Notes on a Minibinder for a Putative TPR-Repeat-Containing Protein

The target is a putative TPR-repeat-containing protein from Prevotellaceae, and the sequence shown may be one domain of it.

Target sequence: MKRNEERIAQLETELSVSNEKLTEIRKSLMRNEAEMLAKQNEHMLFKEKHRELLIADLADTDVYKLYYTPNAVPSSADYHRLVEALNKAYNNFTKRLKEFYPDINDNEVWICCMVKAGLSSKEICNISPYSYSSLGMAKSRLYFKMFQKKGGAKDLDHFIKEL

Starting binder sequence: KEKLLRLLDELFAESTDRREVFAFHMIWLAVRGANPPTVEVEYIDKETDKYVYIEVDVDKDYTKEEMLQIVREALQ

Computed backbone of the complex, before any changes:
Amino acid sequence: MKRNEERIAQLETELSVSNEKLTEIRKSLMRNEAEMLAKQNEHMLFKEKHRELLIADLADTDVYKLYYTPNAVPSSADYHRLVEALNKAYNNFTKRLKEFYPDINDNEVWICCMVKAGLSSKEICNISPYSYSSLGMAKSRLYFKMFQKKGGAKDLDHFIKEL
Amino acid sequence: KEKLLRLLDELFAESTDRREVFAFHMIWLAVRGANPPTVEVEYIDKETDKYVYIEVDVDKDYTKEEMLQIVREALQ
């Protein structure tokens, strides 16, 4: 009788210690998970900052300034420079665009490049033969060709800005 | 194709007419991505609201005068 009571007390003590250990392990795992999520978030913010710096470098290029100059007339050489600058700043933008829609023509690539560079519809009209309405129609037609559904110029702009 | 692209660049550089330089660039863009035999360029000229239609044979050996005349007739 007394010997059984001592053994029960010992087992209860061992169980209590084991439960405390499990609680400590669970708390440690929760802290580690929180730390991993915080580090993942910090890494994403660092990547976003790095992309912002690449885009700021784009704004200092001569070709970027040319496209924002009212009534400029960009040449074929300027088109190639714009493509090169956008590919550098936006992770091979025109290559990724052609992978998404292989049948894209160079007129459509040019419109997409000007949108990606941040030019408004008015700014694009200033340096191209497009009127505001004809640019809108060209964007809507490209959107339909890419997605096989009706959309407006804003839908193309949104897609290009997110690509 | 490459000869035609070079001709269009030369005409672009030589022209003082804003509408002509846009036309040459639009043709250049169409030819650059095209497979023979022809390309078509169409747009509405924002300065005149006129419909511009230009058809170009990618493999033809145009002279500067021939290409300039094609563009000038289309812009009339």
């Amino acid at each position: 009788m007394k010997r059984n009571e001592e053994r029960i007390a010992q087992l209860e003590t061992e169980l209590s210690v084991s439960n405390e250990k499990l609680t400590e392990i669970r708390k440690s795992l929760m802290r580690n998970e929180a730390e991993m999520l915080a580090k993942q978030n910090e890494h994403m913010l660092f990547k976003e900052k790095h992309r912002e710096l690449l885009i700021a470098d784009l704004a200092d290029t001569d070709v970027y300034k040319l496209y924002y100059t009212p009534n400029a007339v960009p040449s074929s050489a300027d088109y190639h420079r714009l493509v090169e600058a956008l590919n550098k700043a936006y992770n091979n933008f025109t290559k990724r665009l052609k992978e998404f829609y292989p049948d894209i023509n160079d007129n459509e690539v040019w419109i997409c490049c000007m949108v990606k560079a941040g030019l408004s519809s008015k700014e694009i009209c200033n340096i191209s033969p497009y009127s505001y309405s004809s640019l809108g129609m060209a964007k809507s037609r490209l959107y339909f060709k890419m997605f096989q559904k009706k959309g407006g110029a804003k839908d193309l702009d949104h897609f290009i800005k997110e690509l | 194709k490459e000869k035609l692209l070079r001709l269009l660049d030369e005409l672009f550089a030589e022209s003082t007419d804003r509408r002509e330089v846009f036309a040459f660039h639009m043709i250049w863009l169409a030819v650059r991505g095209a497979n023979p035999p022809t390309v078509e360029v169409e747009y509405i000229d924002k300065e005149t609201d006129k419909y511009v239609y230009i058809e170009v044979d990618v493999d033809k050996d145009y002279t500067k005068e021939e290409m300039l005349q094609i563009v000038r007739e289309a812009l009339q």

Every effect described below was computed from predicted structures and judged at the modelled interface; none was measured in the laboratory.

Candidate 1. F22Y/W28Y changed two aromatic residues on the binder's helix 2. F22 packed against V73, I127, S128 and P129, in two of the target's loops and the start of a neighboring helix, while W28 lay against S76, Y79 and H80 on a target helix. The pair ranked better than the starting design and became the working design. Y22 kept all of F22's packing, and Y28 kept S76 while forming an H-bond to H80. R18 also gained an H-bond to N71. Tyrosine preserves an aromatic ring and adds a polar group, which probably suited these mixed surfaces, though the two substitutions were not separated.

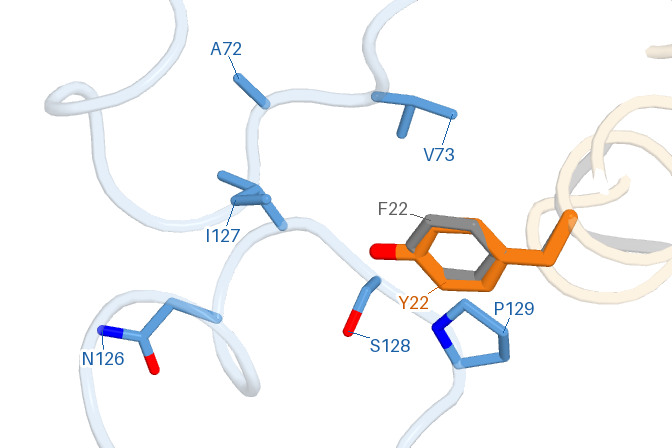
F22Y, with the old side chain in gray, the new one in orange and target residues A72, V73, N126, I127, S128 and P129 in blue. The close-ups each come from a single predicted structure, whose polar contacts are dashed; some don't hold up in repeat predictions, and the text doesn't count them.

Candidate 2. R32Y replaced a positively charged residue farther along helix 2. In the working design, R32 packed on the target's H80 and D106. The predicted effect was positive, and Y32 entered the working design. The new residue packed on H80, with no steady contact to D106 listed. An aromatic side chain beside H80 may have been worth more here than arginine's charge next to D106.

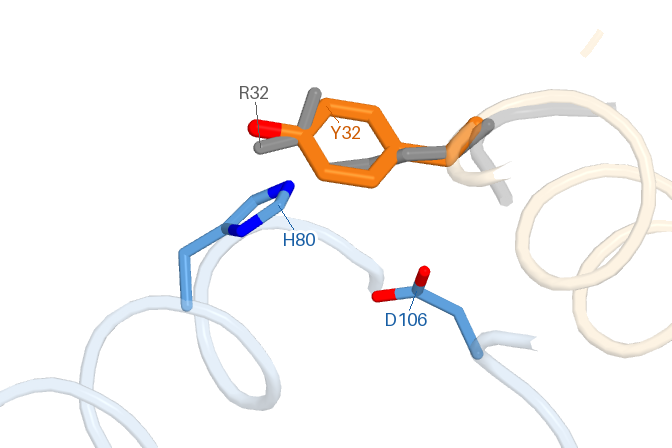
R32Y beside target residues H80 and D106.

Candidate 3. Y32E tested an acid at the same position, where Y32 packed on H80. It ranked far lower than the working design, which was left unchanged. E32 did form an H-bond to H80, but it also placed a negative charge close to the target's D106, and the neighboring Y28 lost its packing on H80. Repulsion between the two acids is a likely reason for the drop.

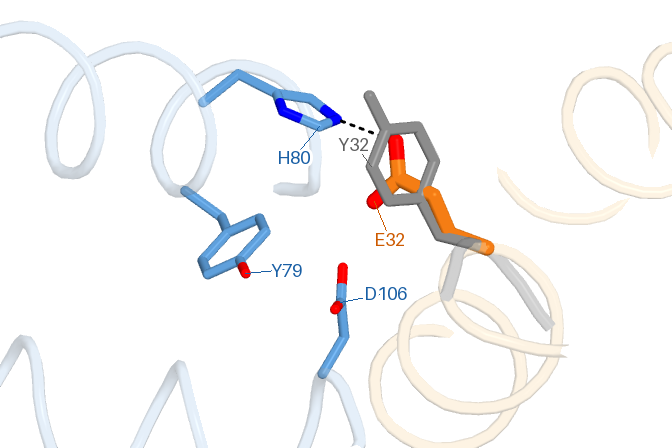
Y32E with target residues Y79, H80 and D106.

Candidate 4. E42S/K46E altered strand 1 and the loop after it. E42 had no lasting contact with the target. K46 was much busier: its side chain H-bonded to the backbone of C125 and S128 and packed on P129, Y130 and S131, while its own backbone H-bonded with that of P129. The predicted effect was strongly negative, and both substitutions were dropped. Neither new residue could be placed reliably, so there are no new contacts to read. Swapping lysine's positive charge for a negative one may well have cost the loop its anchor, but the pair does not isolate that effect.

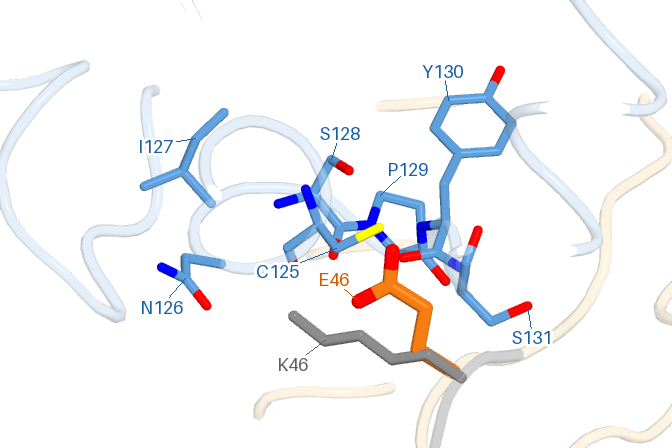
K46E laid onto the earlier design's pose, with target residues C125, N126, I127, S128, P129, Y130 and S131.

Candidate 5. H25K was a single substitution in the middle of helix 2, where H25 packed on the target's W110. The candidate ranked far worse, and H25 was retained. K25 had no dependable modelled position. Lysine has no aromatic ring to set against the tryptophan, which probably explains much of the loss.

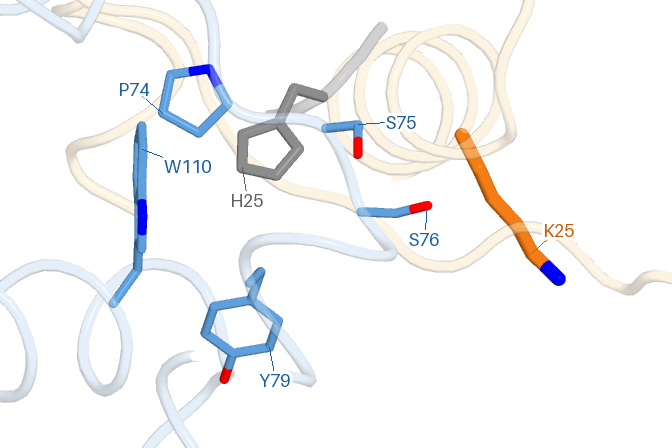
H25K laid onto the earlier design's pose, with target residues P74, S75, S76, Y79 and W110.

Candidate 6. F12Y/R18L joined a change on helix 1 to one at the start of helix 2. F12 packed on V73 and S75, and R18 on N71 and V73, all in one target loop. This pair ranked far lower, so the working design stood. Y12 kept the packing and added H-bonds to the backbone of V73 and P74, whereas L18 touched only V73. V21 and Y22 both lost their packing on V73. Leucine lacks arginine's charge and polarity, which may have weakened the hold on this loop, but the blame cannot be divided between the two substitutions.

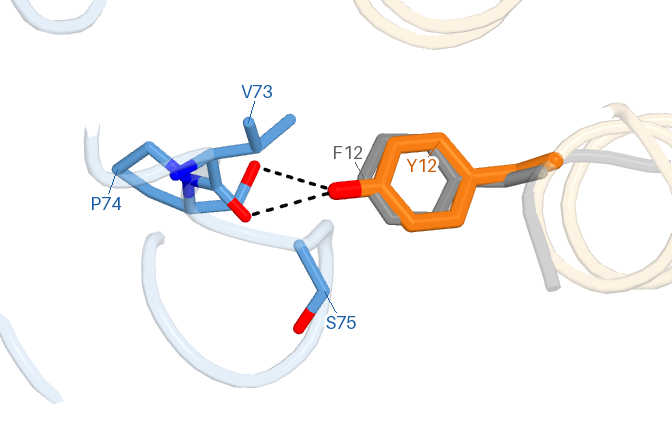
F12Y near target residues V73, P74 and S75.

Candidate 7. L29S shortened a residue on helix 2 that packed against four target residues: Y79, D106, N107 and W110. The predicted effect was negative, and by a wide margin; L29 stayed. S29 had no reliable placement. Serine is small and polar, so it probably could not fill the space leucine had occupied between the target's helices.

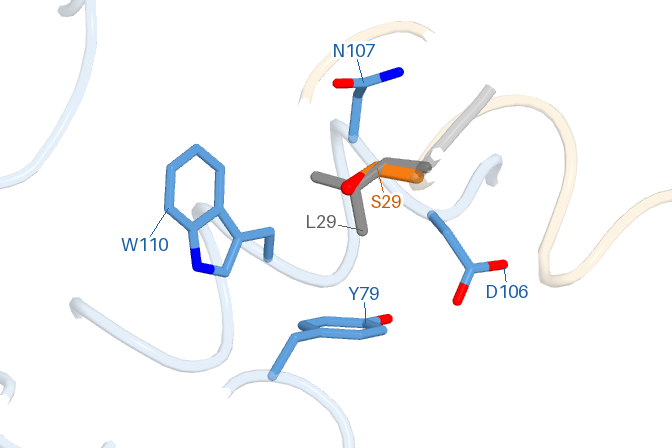
L29S laid onto the earlier design's pose, with target residues Y79, D106, N107 and W110.

Candidate 8. D9E/M26P paired a conservative change on helix 1 with a drastic one on helix 2. D9 made an H-bond to S76. M26 packed on N107, W110, P129 and Y130, and its backbone H-bonded to N107. The candidate ranked far worse and was set aside. Neither replacement settled into a trustworthy position. Proline fits poorly inside a helix and is the likelier source of trouble, though D9E was never tested alone.

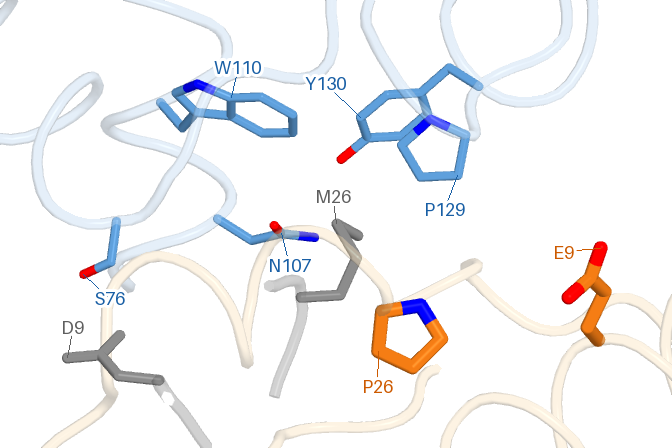
M26P and D9E with target residues S76, N107, W110, P129 and Y130.

Candidate 9. V21K/Y28W again altered helix 2. V21 packed on V73; Y28 packed on S76 and H80 and H-bonded to H80. The pair ranked higher and became the new working design, restoring the tryptophan present at the start. K21 still packed on V73, while W28 lost the H-bond but covered S76, Y79 and H80. Elsewhere, Y22 gained an H-bond to the backbone of A72, and K46 gained one to the backbone of N126 but lost its packing on Y130, which Y43 now touched. Tryptophan's larger aromatic surface may have helped, but K21 could have contributed too.

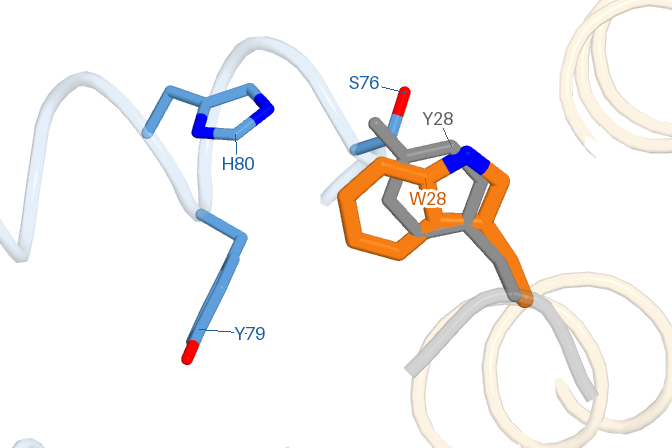
Y28W with target residues S76, Y79 and H80.

Candidate 10. G33N placed a polar side chain near the end of helix 2, where G33 made only slight contact with D106. It ranked worse, and glycine was kept. N33 H-bonded to D106, and Y22 gained an H-bond to the backbone of S128, but Y32 lost its packing on D106. The new polar contacts apparently did not make up for that disturbance.

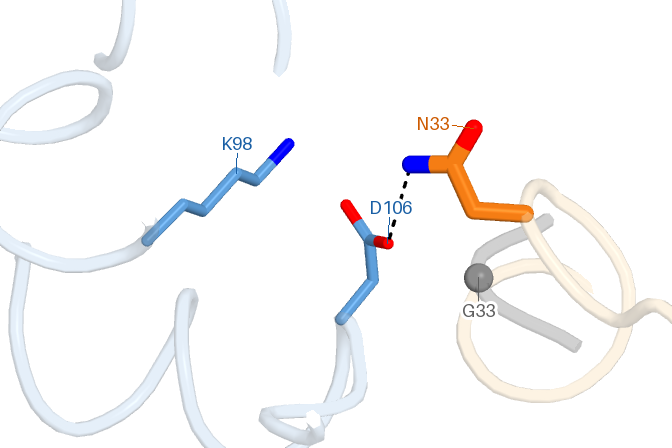
G33N with target residues K98 and D106.

Candidate 11. F12H/G33N repeated the previous substitution alongside a new one on helix 1. F12 packed on V73, P74 and S75, and G33 again only grazed D106. The pair ranked lower than the working design, which did not change. H12 H-bonded to the backbone of P74 and packed on S75, while N33 H-bonded to D106. K46 gained packing on Y130, but Y32 lost D106, Y43 lost Y130 and I44 lost S134. Since G33N had already ranked worse alone, this result says little about histidine at position 12.

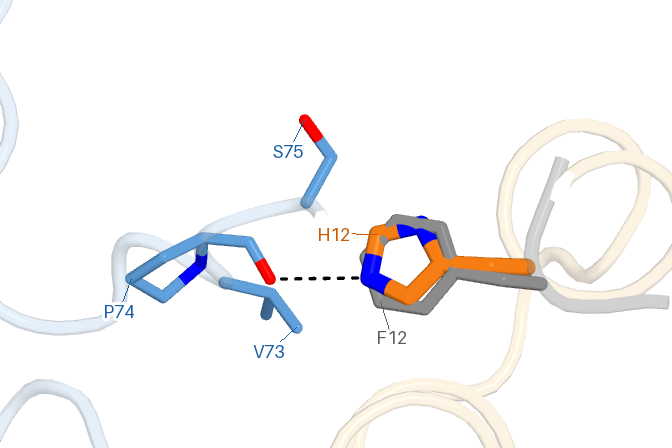
F12H, from the pair with G33N, near target residues V73, P74 and S75.

Candidate 12. Y22T/D45I changed the center of helix 2 and the end of strand 1. Y22 H-bonded to the backbone of A72 and packed on V73, I127, S128 and P129; D45 made only marginal contact with P129. The predicted effect was strongly negative, and neither substitution was kept. T22 reached only P129, and I45 made no lasting contact. R18 gained H-bonds to the backbone of N71 and N126, but M26 lost its backbone H-bond to N107 and its packing on W110 and Y130. Threonine is much smaller than tyrosine and has no ring, a plausible cause that D45I leaves unproven.

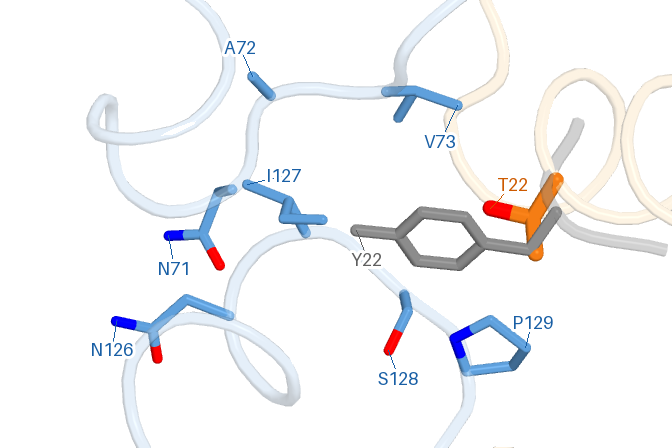
Y22T, from the pair with D45I, with target residues N71, A72, V73, N126, I127, S128 and P129.

Candidate 13. F12H/Y43L brought histidine back to position 12 with a different partner. F12 packed on V73, P74 and S75, and Y43, on strand 1, packed on P129 and Y130. This candidate ranked better and replaced the working design. H12 H-bonded to the backbone of P74 and packed on S75, while L43 had no steady contact. I44 and K46 now packed on Y130, and Y22 gained an H-bond to the backbone of N126 as K46 lost its own there. Histidine's polarity may suit the exposed loop backbone, but the gain belongs to the pair.

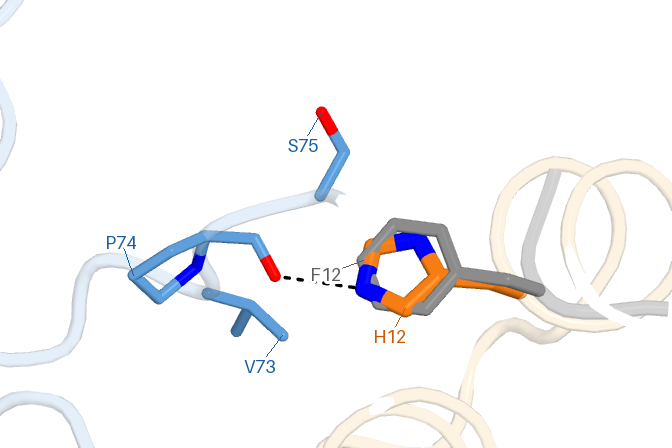
F12H, from the pair with Y43L, near target residues V73, P74 and S75.

Candidate 14. H12Y/A30E revisited helix 1 and put an acid on helix 2. H12 H-bonded to the backbone of P74 and packed on S75; A30 just reached N107. The pair ranked far worse, and both original residues remained. Y12 H-bonded to the backbone of V73 and P74 and packed on V73, P74 and S75, while E30 H-bonded to and packed on N107. Y22 exchanged its H-bond to the backbone of N126 for one to S128, and M26 lost W110 and Y130. Both new residues gained contacts, so local contacts do not explain the fall; the lost M26 packing may be part of it.

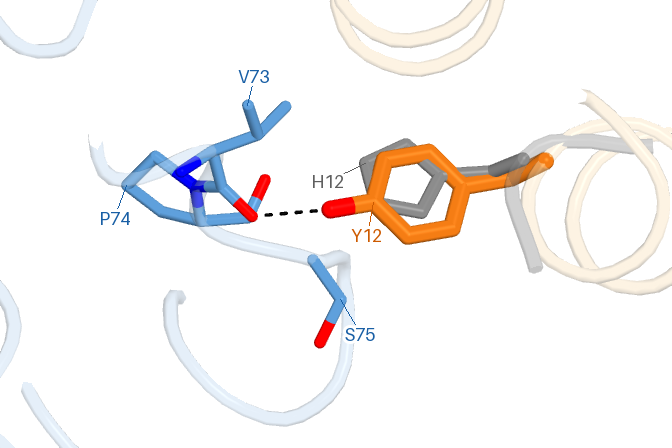
H12Y with target residues V73, P74 and S75.

Candidate 15. Y22T/Y53E tried threonine again, with a change on strand 2. Y22 H-bonded to the backbone of A72 and N126 and packed on V73, I127, S128 and P129; Y53 barely met R141. The predicted effect was again strongly negative, and the working design held. T22 packed only on V73 and P129, and E53 made no lasting contact. R18 gained H-bonds to the backbone of N71 and N126, while M26 lost its backbone H-bond to N107. The loss of tyrosine's bulk is once more a reasonable suspect.

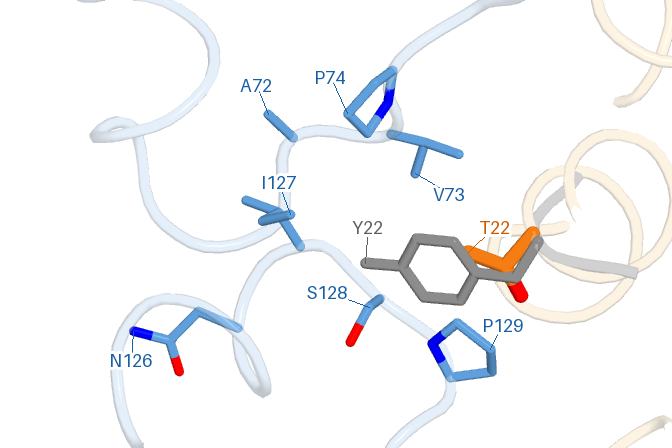
Y22T, from the pair with Y53E, with target residues A72, V73, P74, N126, I127, S128 and P129.

Candidate 16. Y22L/E42H tested a larger greasy residue at position 22 and removed an acid from strand 1. Y22 had the same contacts as before, and E42 formed a salt bridge with R141. The pair ranked worse, so neither substitution was adopted. L22 packed on V73, S128 and P129 but lost I127 and both H-bonds, and H42 had no steady contact. R18 gained H-bonds to the backbone of N71 and N126 but lost its packing on N71; M26 gained N107. Leucine supplies bulk without tyrosine's polar group, which may matter here, as may the lost salt bridge.

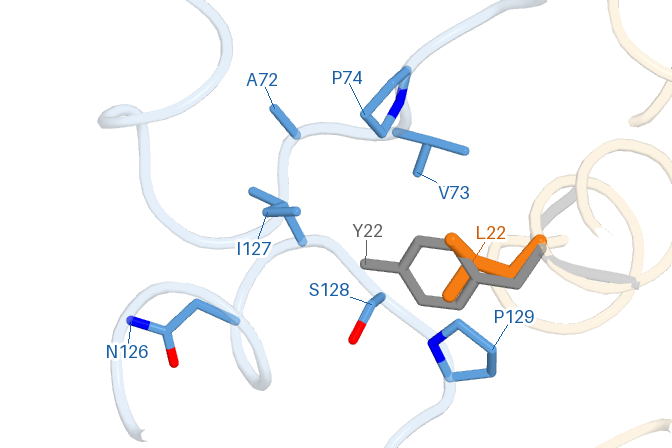
Y22L with target residues A72, V73, P74, N126, I127, S128 and P129.

The best design overall was candidate 13, which ranked far better than the starting design. It differs from the start by F12H, V21K, F22Y, R32Y and Y43L.

Final binder sequence: KEKLLRLLDELHAESTDRREKYAFHMIWLAVYGANPPTVEVELIDKETDKYVYIEVDVDKDYTKEEMLQIVREALQ

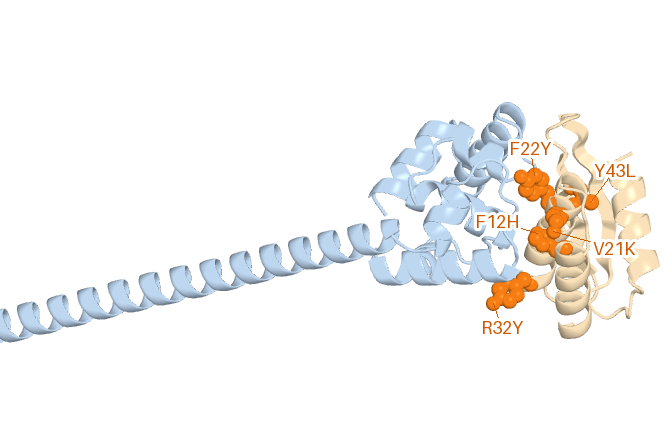
The whole final complex, with the target in pale blue, the binder in pale orange and the side chains that differ from the start as orange spheres.

What this target wants, as far as the predictions show, is a well-packed helix 2 supported by a few polar anchors. The clearest evidence comes from single substitutions. Position 25 favors an aromatic histidine against W110 over lysine, and position 29 favors leucine over serine between Y79, D106, N107 and W110. Position 32 favors tyrosine beside H80; an acid there should be avoided because D106 is close. Position 33 favors glycine over asparagine.

Other lessons rest on paired substitutions and are less certain. Position 22 seems to want tyrosine, which combines an aromatic ring with H-bonds to the target's loop backbone; pairs containing threonine or leucine all ranked lower. Position 28 accepted either tryptophan or tyrosine in improving pairs, so a large aromatic residue is the safer choice. At position 12, histidine appeared in the best design, but its effect was never isolated.

The predictions also favor keeping M26 and avoiding proline there, keeping K46 positively charged at the 125–131 stretch, and keeping R18 near N71 and V73. E42 is worth preserving for its salt bridge with R141. Finally, an added H-bond is not enough by itself: N33 and E32 each made one, yet both ranked lower.